Designing a Minibinder for a Bacterial MmcQ/YjbR Protein

A tyrosine in a loop, flanked by a proline and a leucine, was the most distinctive residue of this binding site. It belonged to the target, a bacterial DNA-binding protein of the MmcQ/YjbR family, and the starting design was a helical minibinder of 86 residues. All structures here were modeled, and every effect on binding is an estimate that no experiment has tested.

Target sequence: MPHVTETVQWGDDLVFKVRGKMFAVAPLEPAKVSLSFKCTKEEFDELIERPGVIPAPYLARAHWVSLEEASAMPKAEVKRRLEEAHAIVYSGLPKKTRAELENPGS

Starting design: LPAVLREMARQAEDRERRVAAAGGGAGRRAVDRDFNRNGLRFIRANLDRLRAVIREQPELFARVRRRYGIPAAFSLEYLDEVEAEQ

Predicted structure:
Amino acid sequence: MPHVTETVQWGDDLVFKVRGKMFAVAPLEPAKVSLSFKCTKEEFDELIERPGVIPAPYLARAHWVSLEEASAMPKAEVKRRLEEAHAIVYSGLPKKTRAELENPGS
Amino acid sequence: LPAVLREMARQAEDRERRVAAAGGGAGRRAVDRDFNRNGLRFIRANLDRLRAVIREQPELFARVRRRYGIPAAFSLEYLDEVEAEQ
Repeated sequence: MPHVTETVQWGDDLVFKVRGKMFAVAPLEPAKVSLSFKCTKEEFDELIERPGVIPAPYLARAHWVSLEEASAMPKAEVKRRLEEAHAIVYSGLPKKTRAELENPGS
Repeated sequence: LPAVLREMARQAEDRERRVAAAGGGAGRRAVDRDFNRNGLRFIRANLDRLRAVIREQPELFARVRRRYGIPAAFSLEYLDEVEAEQ
């Protein structure tokens, strides 16, 4: 995934960003949820009906979901969903910013 | 524990009790919908208090957040987005 940064915040969270905007987060230690990521509205409405997938607490209006455990979603699907989360946040960047990332020379 | 974090914990614990009572499916989804609607009102009423805790006591905030499954995306940036939409 292009232009992604990973940071460990407060020692216990892995945070994935593109140009400073988060699209996925995961705790590094066992926690109540295993992974949270951004969705489209349509994906959000579909995913929250699945066992073990909930609207991310306080973040449902931004269409974030949380997996209550790693087994709530197959690993291959998780990879696709994270790529889609990245694409959502990337496409929401201003056109000027996206052009800068794609053509950094000047 | 700062009062704004005690209220977050109370809301999260109430959600957990109501989810357990609902037994899953549409009942659980209704509980989550109510929680997030009330949560947005809470955030809007407490923007400055939440910002202050995130800035001044980030480790404490992170511990409370993780205990109740609140993702790290609940951040200063998110609070700015919420404020801008008012």

That tyrosine was target Tyr58. Each step made one or more replacements in the binder and compared the result with the template, meaning the best design up to that point.

Step 1. What Arg65→His did to predicted binding was weaken it. Arg65, in the binder's third helix, had formed a salt bridge with target Asp13, whereas histidine found no lasting partner. Being shorter and mostly uncharged, it probably could not serve that carboxylate. The template kept arginine.

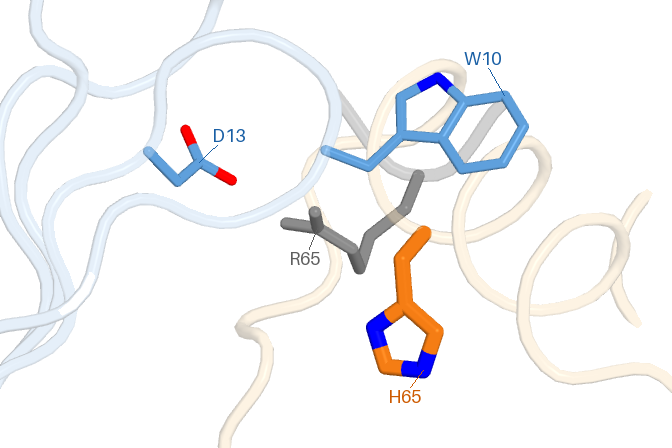
Arg65→His near target Trp10 and Asp13, with the old side chain gray, the new one orange and target residues blue. Here and below, any dashes link polar atoms that lie close in one sampled model; the discussion ignores those that don't recur across predictions.

Step 2. Tyr68→His had essentially no effect on predicted binding. The tyrosine, also in the third helix, had only grazed target Pro57, and the histidine only grazed target Lys32. So marginal a position apparently accepted either ring, and the template stayed as it was.

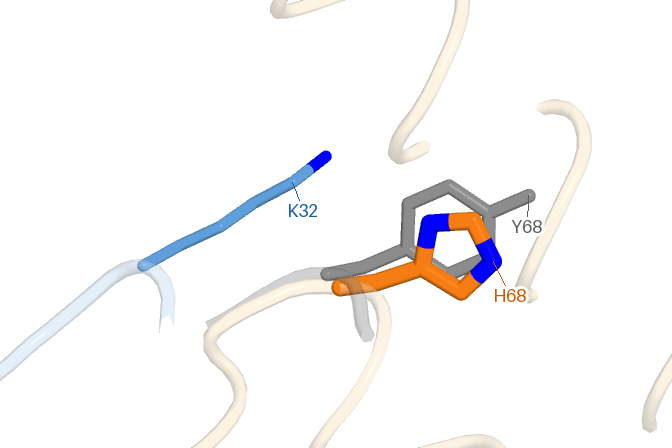
Tyr68→His beside target Lys32.

Step 3. On the matter of Tyr78→Phe, modeled binding was about the same. In the binder's fourth helix, Tyr78 had rested against target Leu59 and hydrogen-bonded to the backbone of target Tyr58. Phenylalanine kept the Leu59 contact without the bond, suggesting that the hydroxyl added little. Tyrosine remained in the template.

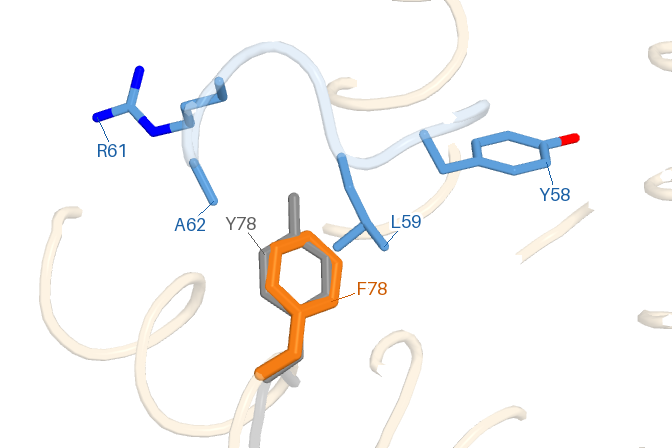
Tyr78→Phe with target Tyr58, Leu59, Arg61 and Ala62.

Step 4. What Pro58→Leu, Arg66→Ser, Glu77→Val and Tyr78→Arg together did to predicted binding was weaken it greatly. The variant could not be placed reliably on the target, so its contacts were unknown. In the template, binder Pro58 had touched target Trp10, Arg66 had paired with target Asp12 and Asp13, Glu77 with target Lys21, and Tyr78 had lain against target Leu59. Removing charge partners and an aromatic ring at once was plausibly too much, though no single replacement could be blamed. None was kept.

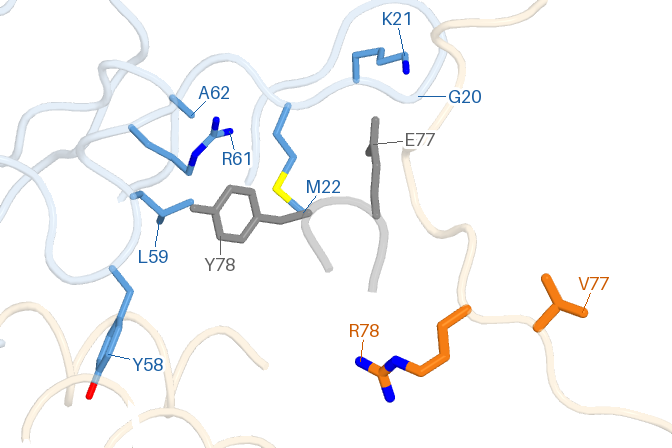
Tyr78→Arg and Glu77→Val, laid onto the template's pose, near target Lys21, Tyr58, Leu59 and Arg61.

Step 5. Ala12→Leu improved predicted binding. Alanine, in the binder's first helix, had made no consistent contact, but leucine reached target Pro57 and Tyr58, and covering those rings with a nonpolar side chain was the likely benefit. Elsewhere, binder Arg29 gained a salt bridge with target Glu49 and binder Arg66 met target Pro27 and Glu29, while binder Asn36 lost its hydrogen bond to the target Tyr58 backbone. This variant became the template.

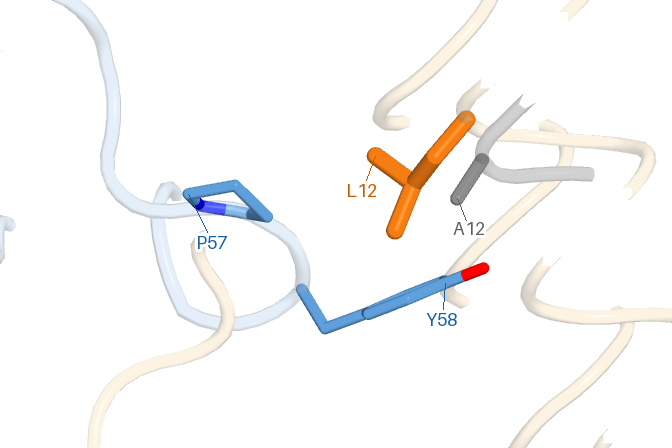
Ala12→Leu beside target Pro57 and Tyr58.

Step 6. On the matter of Met8→Leu, Glu59→Trp, Arg66→Tyr and Glu85→His, made together, modeled binding suffered. Leu8 still lay against target Tyr58, and Trp59 newly reached target Trp10 and Gly11. Tyr66 kept the arginine's contacts with target Pro27, Glu29 and Ala31, and traded a hydrogen bond to target Gly11 for bonds to Asp12 and Asp13. His85, however, lost the salt bridge to target Arg61. That loss, or the removal of positive charge beside an acidic patch, may have outweighed the new contacts. The set was dropped.

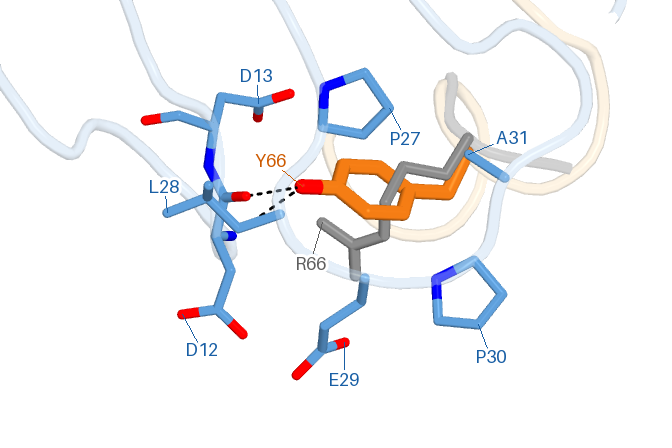
Arg66→Tyr among target Asp12, Asp13, Pro27, Glu29 and Ala31.

Step 7. What Leu12→Ile, Phe35→Asn, Arg65→Glu and Ala72→Leu did to predicted binding was weaken it severely. No dependable arrangement of the complex emerged. Leu12 and Phe35 had both covered target Pro57 and Tyr58, Arg65 had paired with target Asp13, and Ala72, in a binder loop, had sat against target Asp13 and Val25. Lost nonpolar cover, repulsion between acids and crowding at the loop were all possible causes, and the step could not separate them. The template stood.

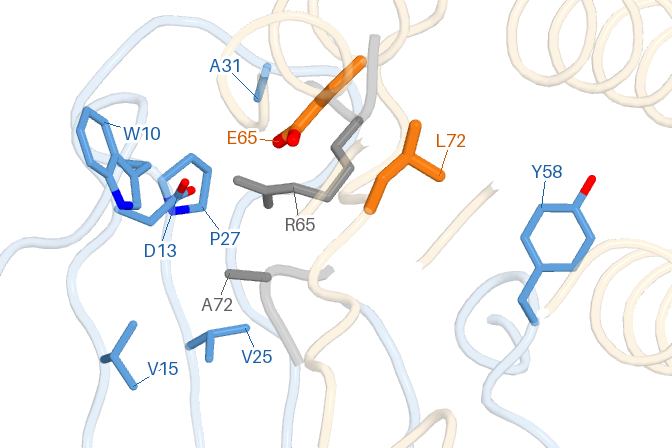
Ala72→Leu and Arg65→Glu, laid onto the template's pose, near target Trp10, Asp13 and Val25.

Step 8. Asn36→Met weakened predicted binding. The asparagine, in the binder's second helix, had only brushed target Pro55 and Ala60. Methionine settled against Ala60, and binder Phe42 gained contact with target Tyr58. These apparent gains did not explain the decline, and the template kept asparagine.

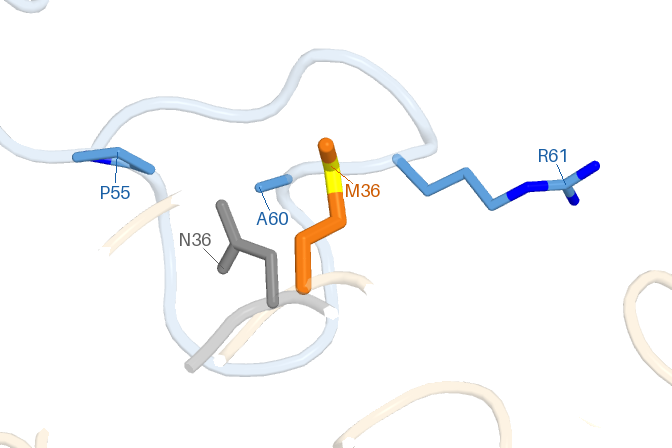
Asn36→Met near target Pro55, Ala60 and Arg61.

Step 9. On the matter of Gly23→Pro, Asp32→Thr, Asn36→Met and Tyr68→His, made together, modeled binding improved. Position 23, in a binder loop, stayed clear of the target, and position 68 remained marginal. Thr32 lay against target Pro55 as the aspartate had, but without a charge, and Met36 now reached target Arg61 as well as Ala60. New salt bridges joined binder Arg28 to target Glu49 and binder Glu81 to target Lys21, and binder Arg15 hydrogen-bonded to the target Pro55 backbone. Since methionine alone had fared worse, its effect probably depended on its companions, but no one replacement could take the credit. All four entered the template.

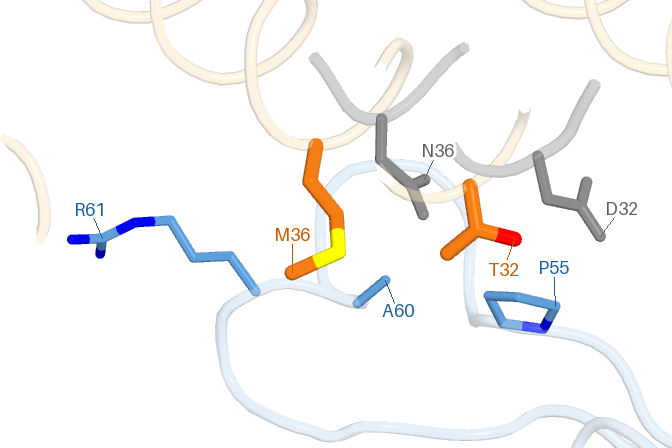
Asn36→Met and Asp32→Thr with target Pro55, Ala60 and Arg61.

Step 10. What Met8→Phe did to predicted binding was weaken it sharply. Both side chains, in the first helix, lay against target Tyr58. With phenylalanine, however, the links from binder Arg15, Arg28 and Met36 to target Pro55, Glu49 and Arg61, respectively, disappeared, although binder Arg66 gained a salt bridge with target Asp13. A rigid, bulky ring may have shifted the fit where flexible methionine had adapted. Met8 stayed.

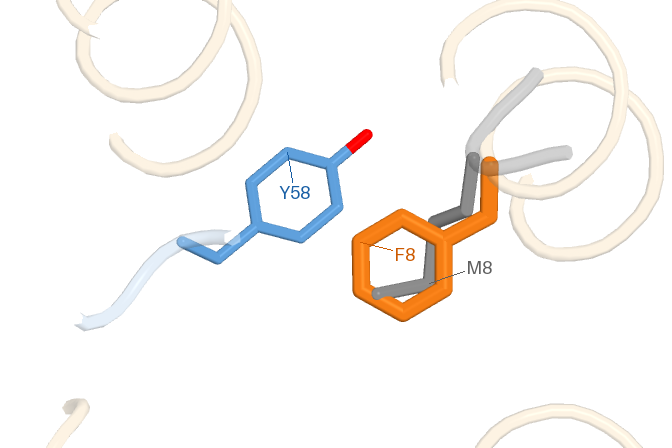
Met8→Phe beside target Tyr58.

Step 11. Ala62→Tyr greatly weakened modeled binding. The alanine, in the third helix, had sat against target Gly11. Tyrosine reached target Trp10 and Asp12 and hydrogen-bonded to the latter, but binder Arg66 lost its contact with target Glu29 and its backbone hydrogen bond with target Lys32, and binder Ala72 left target Asp13. The large ring seemed to make its contacts at its neighbors' expense, and alanine was retained.

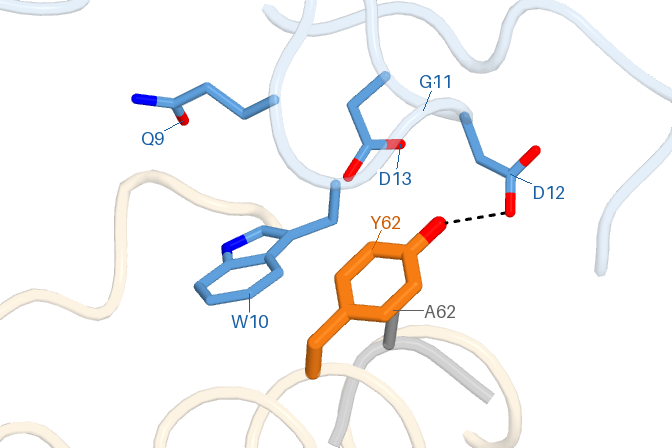
Ala62→Tyr near target Trp10, Gly11, Asp12 and Asp13.

Step 12. On the matter of Met8→Ile, predicted binding suffered. Isoleucine still touched target Tyr58, so the contacts offered no explanation. Its branched shape may have fitted the ring less well than methionine's long, pliable chain. The template was unchanged.

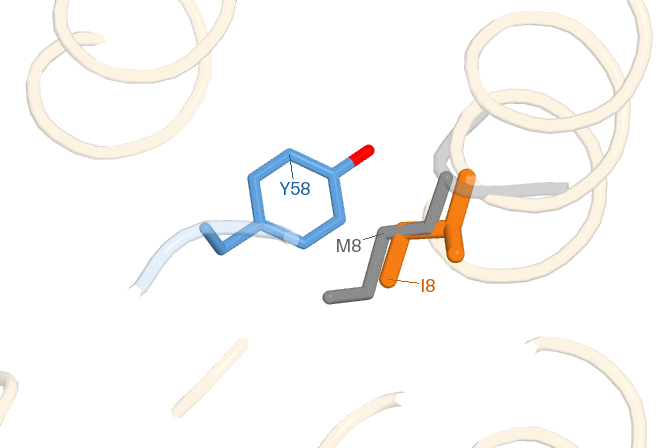
Met8→Ile beside target Tyr58.

Step 13. What Glu16→Asp, Thr32→Asp, Asp34→Glu and His68→Tyr did to modeled binding was weaken it. Asp16, in the first helix, kept the salt bridge with target Lys32, Asp32 still met target Pro55, position 34 stayed off the target, and position 68 remained peripheral. Elsewhere, binder Arg15 lost its bond to target Pro55 and binder Arg28 its bridge to target Glu49. Restoring a charge against the nonpolar proline may have contributed, but this was not isolated. The set was not adopted.

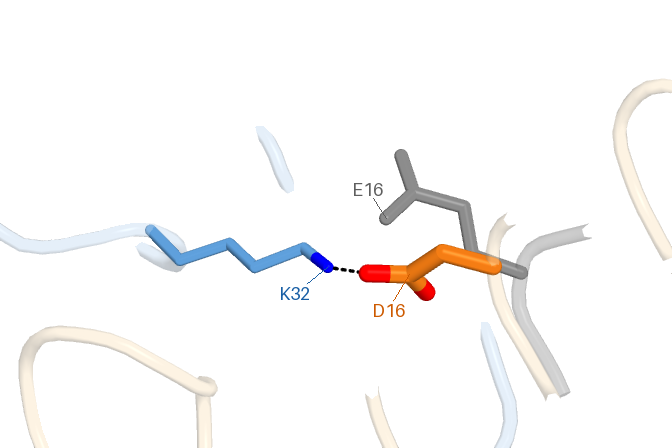
Glu16→Asp beside target Lys32.

Step 14. Asp34→Glu on its own improved predicted binding. Neither residue made a lasting contact with the target, so the effect was presumably indirect; glutamate favors helices more than aspartate does and may have steadied the second helix. Binder Arg29 gained contact with target Glu49 and binder Arg66 a salt bridge with target Asp12, while the Arg15 bond to target Pro55 and the Met36 contact with target Arg61 lapsed. The previous step's decline thus seemed to lie with the other replacements or their combination. Glu34 joined the template.

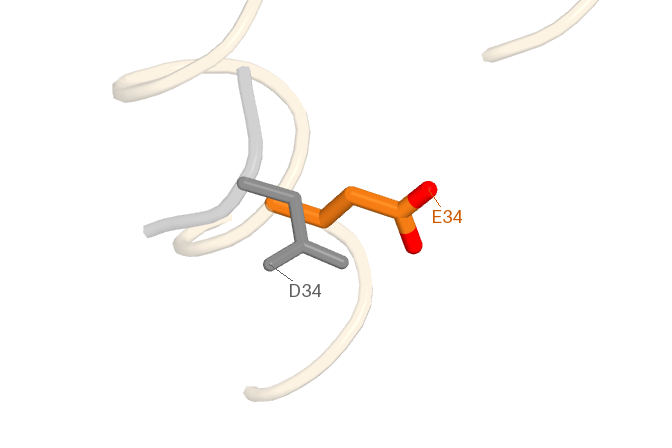
Asp34→Glu, with no target residue close enough to be drawn.

Step 15. On the matter of Arg15→Pro, modeled binding suffered badly. The arginine had only skimmed target Ile54 and Pro55, and proline lost even that. Binder Gln11 also lost its hydrogen bond to target Tyr58, and binder Arg29 its contact with target Glu49. Proline cannot donate a backbone hydrogen bond and probably distorted the first helix, which carried several partners of that tyrosine. Arginine stayed.

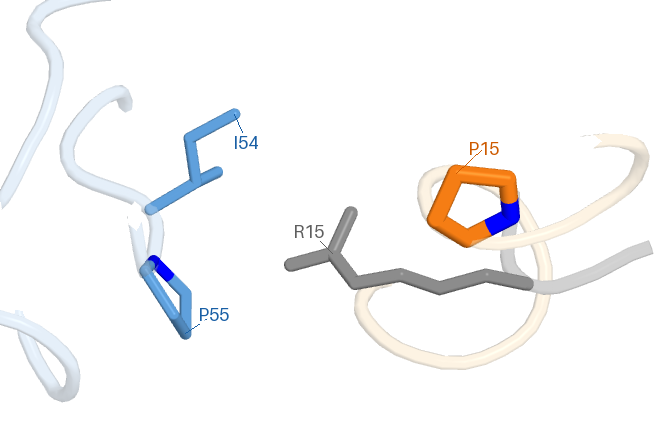
Arg15→Pro near target Ile54 and Pro55.

Step 16. What Met8→Gly did to predicted binding was weaken it greatly. Glycine made a backbone hydrogen bond to target Tyr58 but had no side chain to cover the ring, and it may also have loosened the helix. With phenylalanine and isoleucine faring worse too, the position appeared to need nonpolar bulk of a particular shape. The template kept methionine.

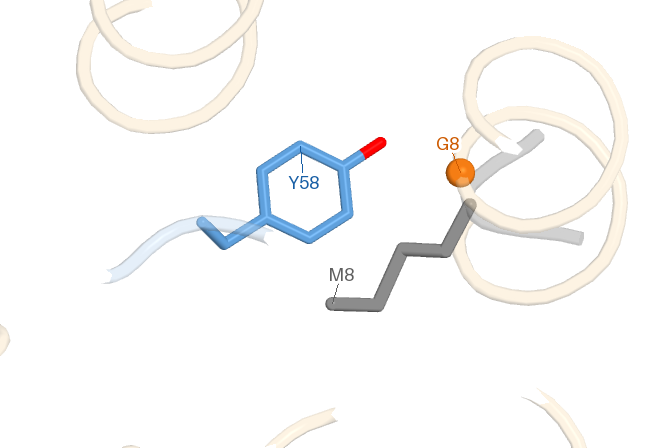
Met8→Gly beside target Tyr58.

Step 17. Met36→Asn strongly weakened modeled binding. Methionine had rested against target Ala60, which asparagine scarcely reached, and binder Arg29 lost its contact with target Glu49. The longer, nonpolar chain seemed valuable in this template, although it had been a liability in step 8, so the preference apparently depended on the rest of the binder. Met36 was retained.

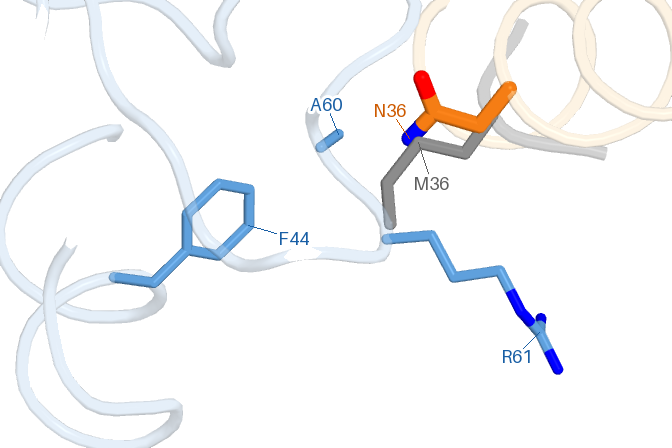
Met36→Asn near target Phe44, Ala60 and Arg61.

Step 18. On the matter of Arg15→Val, predicted binding suffered. Valine lost the light contact with target Ile54 and Pro55, and binder Arg29 again parted from target Glu49. Valine is short and only a modest helix former, but less disruptive than proline, which could account for the smaller penalty. The template was left alone.

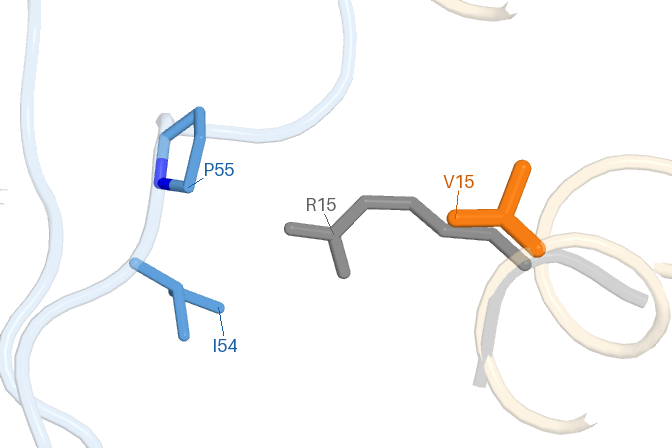
Arg15→Val near target Ile54 and Pro55.

Step 19. What Arg28→Lys did to predicted binding was weaken it greatly. Arg28, in the second helix, had been in only faint contact with target Glu49, and lysine held no partner despite its equal charge; meanwhile binder Arg66 gained a salt bridge with target Glu29. Arginine's broader charged group may have mattered, but the contacts did not explain so large a decline. Arginine stayed.

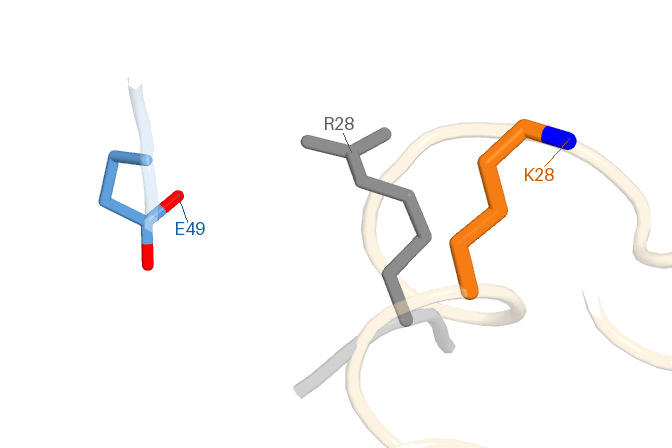
Arg28→Lys near target Glu49.

The best design overall was the template from step 14, carrying Ala12→Leu, Gly23→Pro, Asp32→Thr, Asp34→Glu, Asn36→Met and Tyr68→His. It was predicted to bind far better than the starting design, and its interface was modeled with confidence.

Final design: LPAVLREMARQLEDRERRVAAAPGGAGRRAVTREFMRNGLRFIRANLDRLRAVIREQPELFARVRRRHGIPAAFSLEYLDEVEAEQ

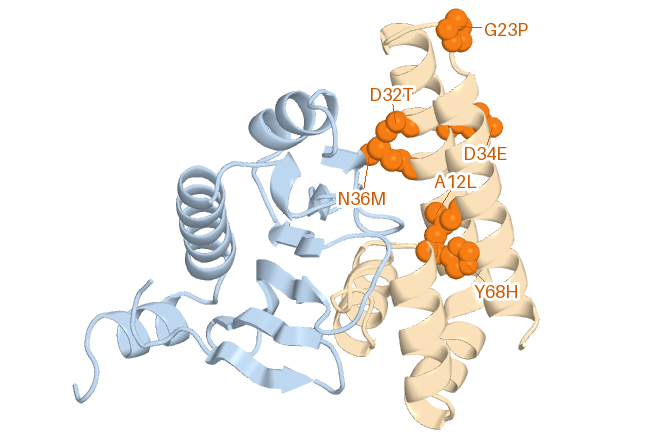
The whole final complex, with the target pale blue, the binder pale orange and the side chains that differ from the start as orange spheres.

For this target, the predictions favored a nonpolar enclosure around its Pro57 and Tyr58. Binder Met8 and Leu12 had the most direct support, and Phe42, Ile43, Ile70 and Phe74 completed the cover, with Gln11 supplying a hydrogen bond. Nearby, either tyrosine or phenylalanine served at binder position 78 against target Leu59, and Met36 suited target Ala60 in the later template, which also held Thr32 against target Pro55.

Around that core, the favored design matched charges: binder Arg65 and Arg66 faced target Asp13 and Asp12, binder Arg28 and Arg29 lay toward target Glu49, and binder Glu16, Glu77, Glu81 and Glu85 met target Lys32, Lys21 and Arg61. Of these, only Arg65 and Arg28 were replaced singly, and arginine was preferred at both. The predictions also favored a small residue at binder position 62, arginine at 15 and glutamate at 34. They argued against a ring, a branched chain or glycine at position 8, proline within the first helix, and bulk that won new contacts by displacing existing ones.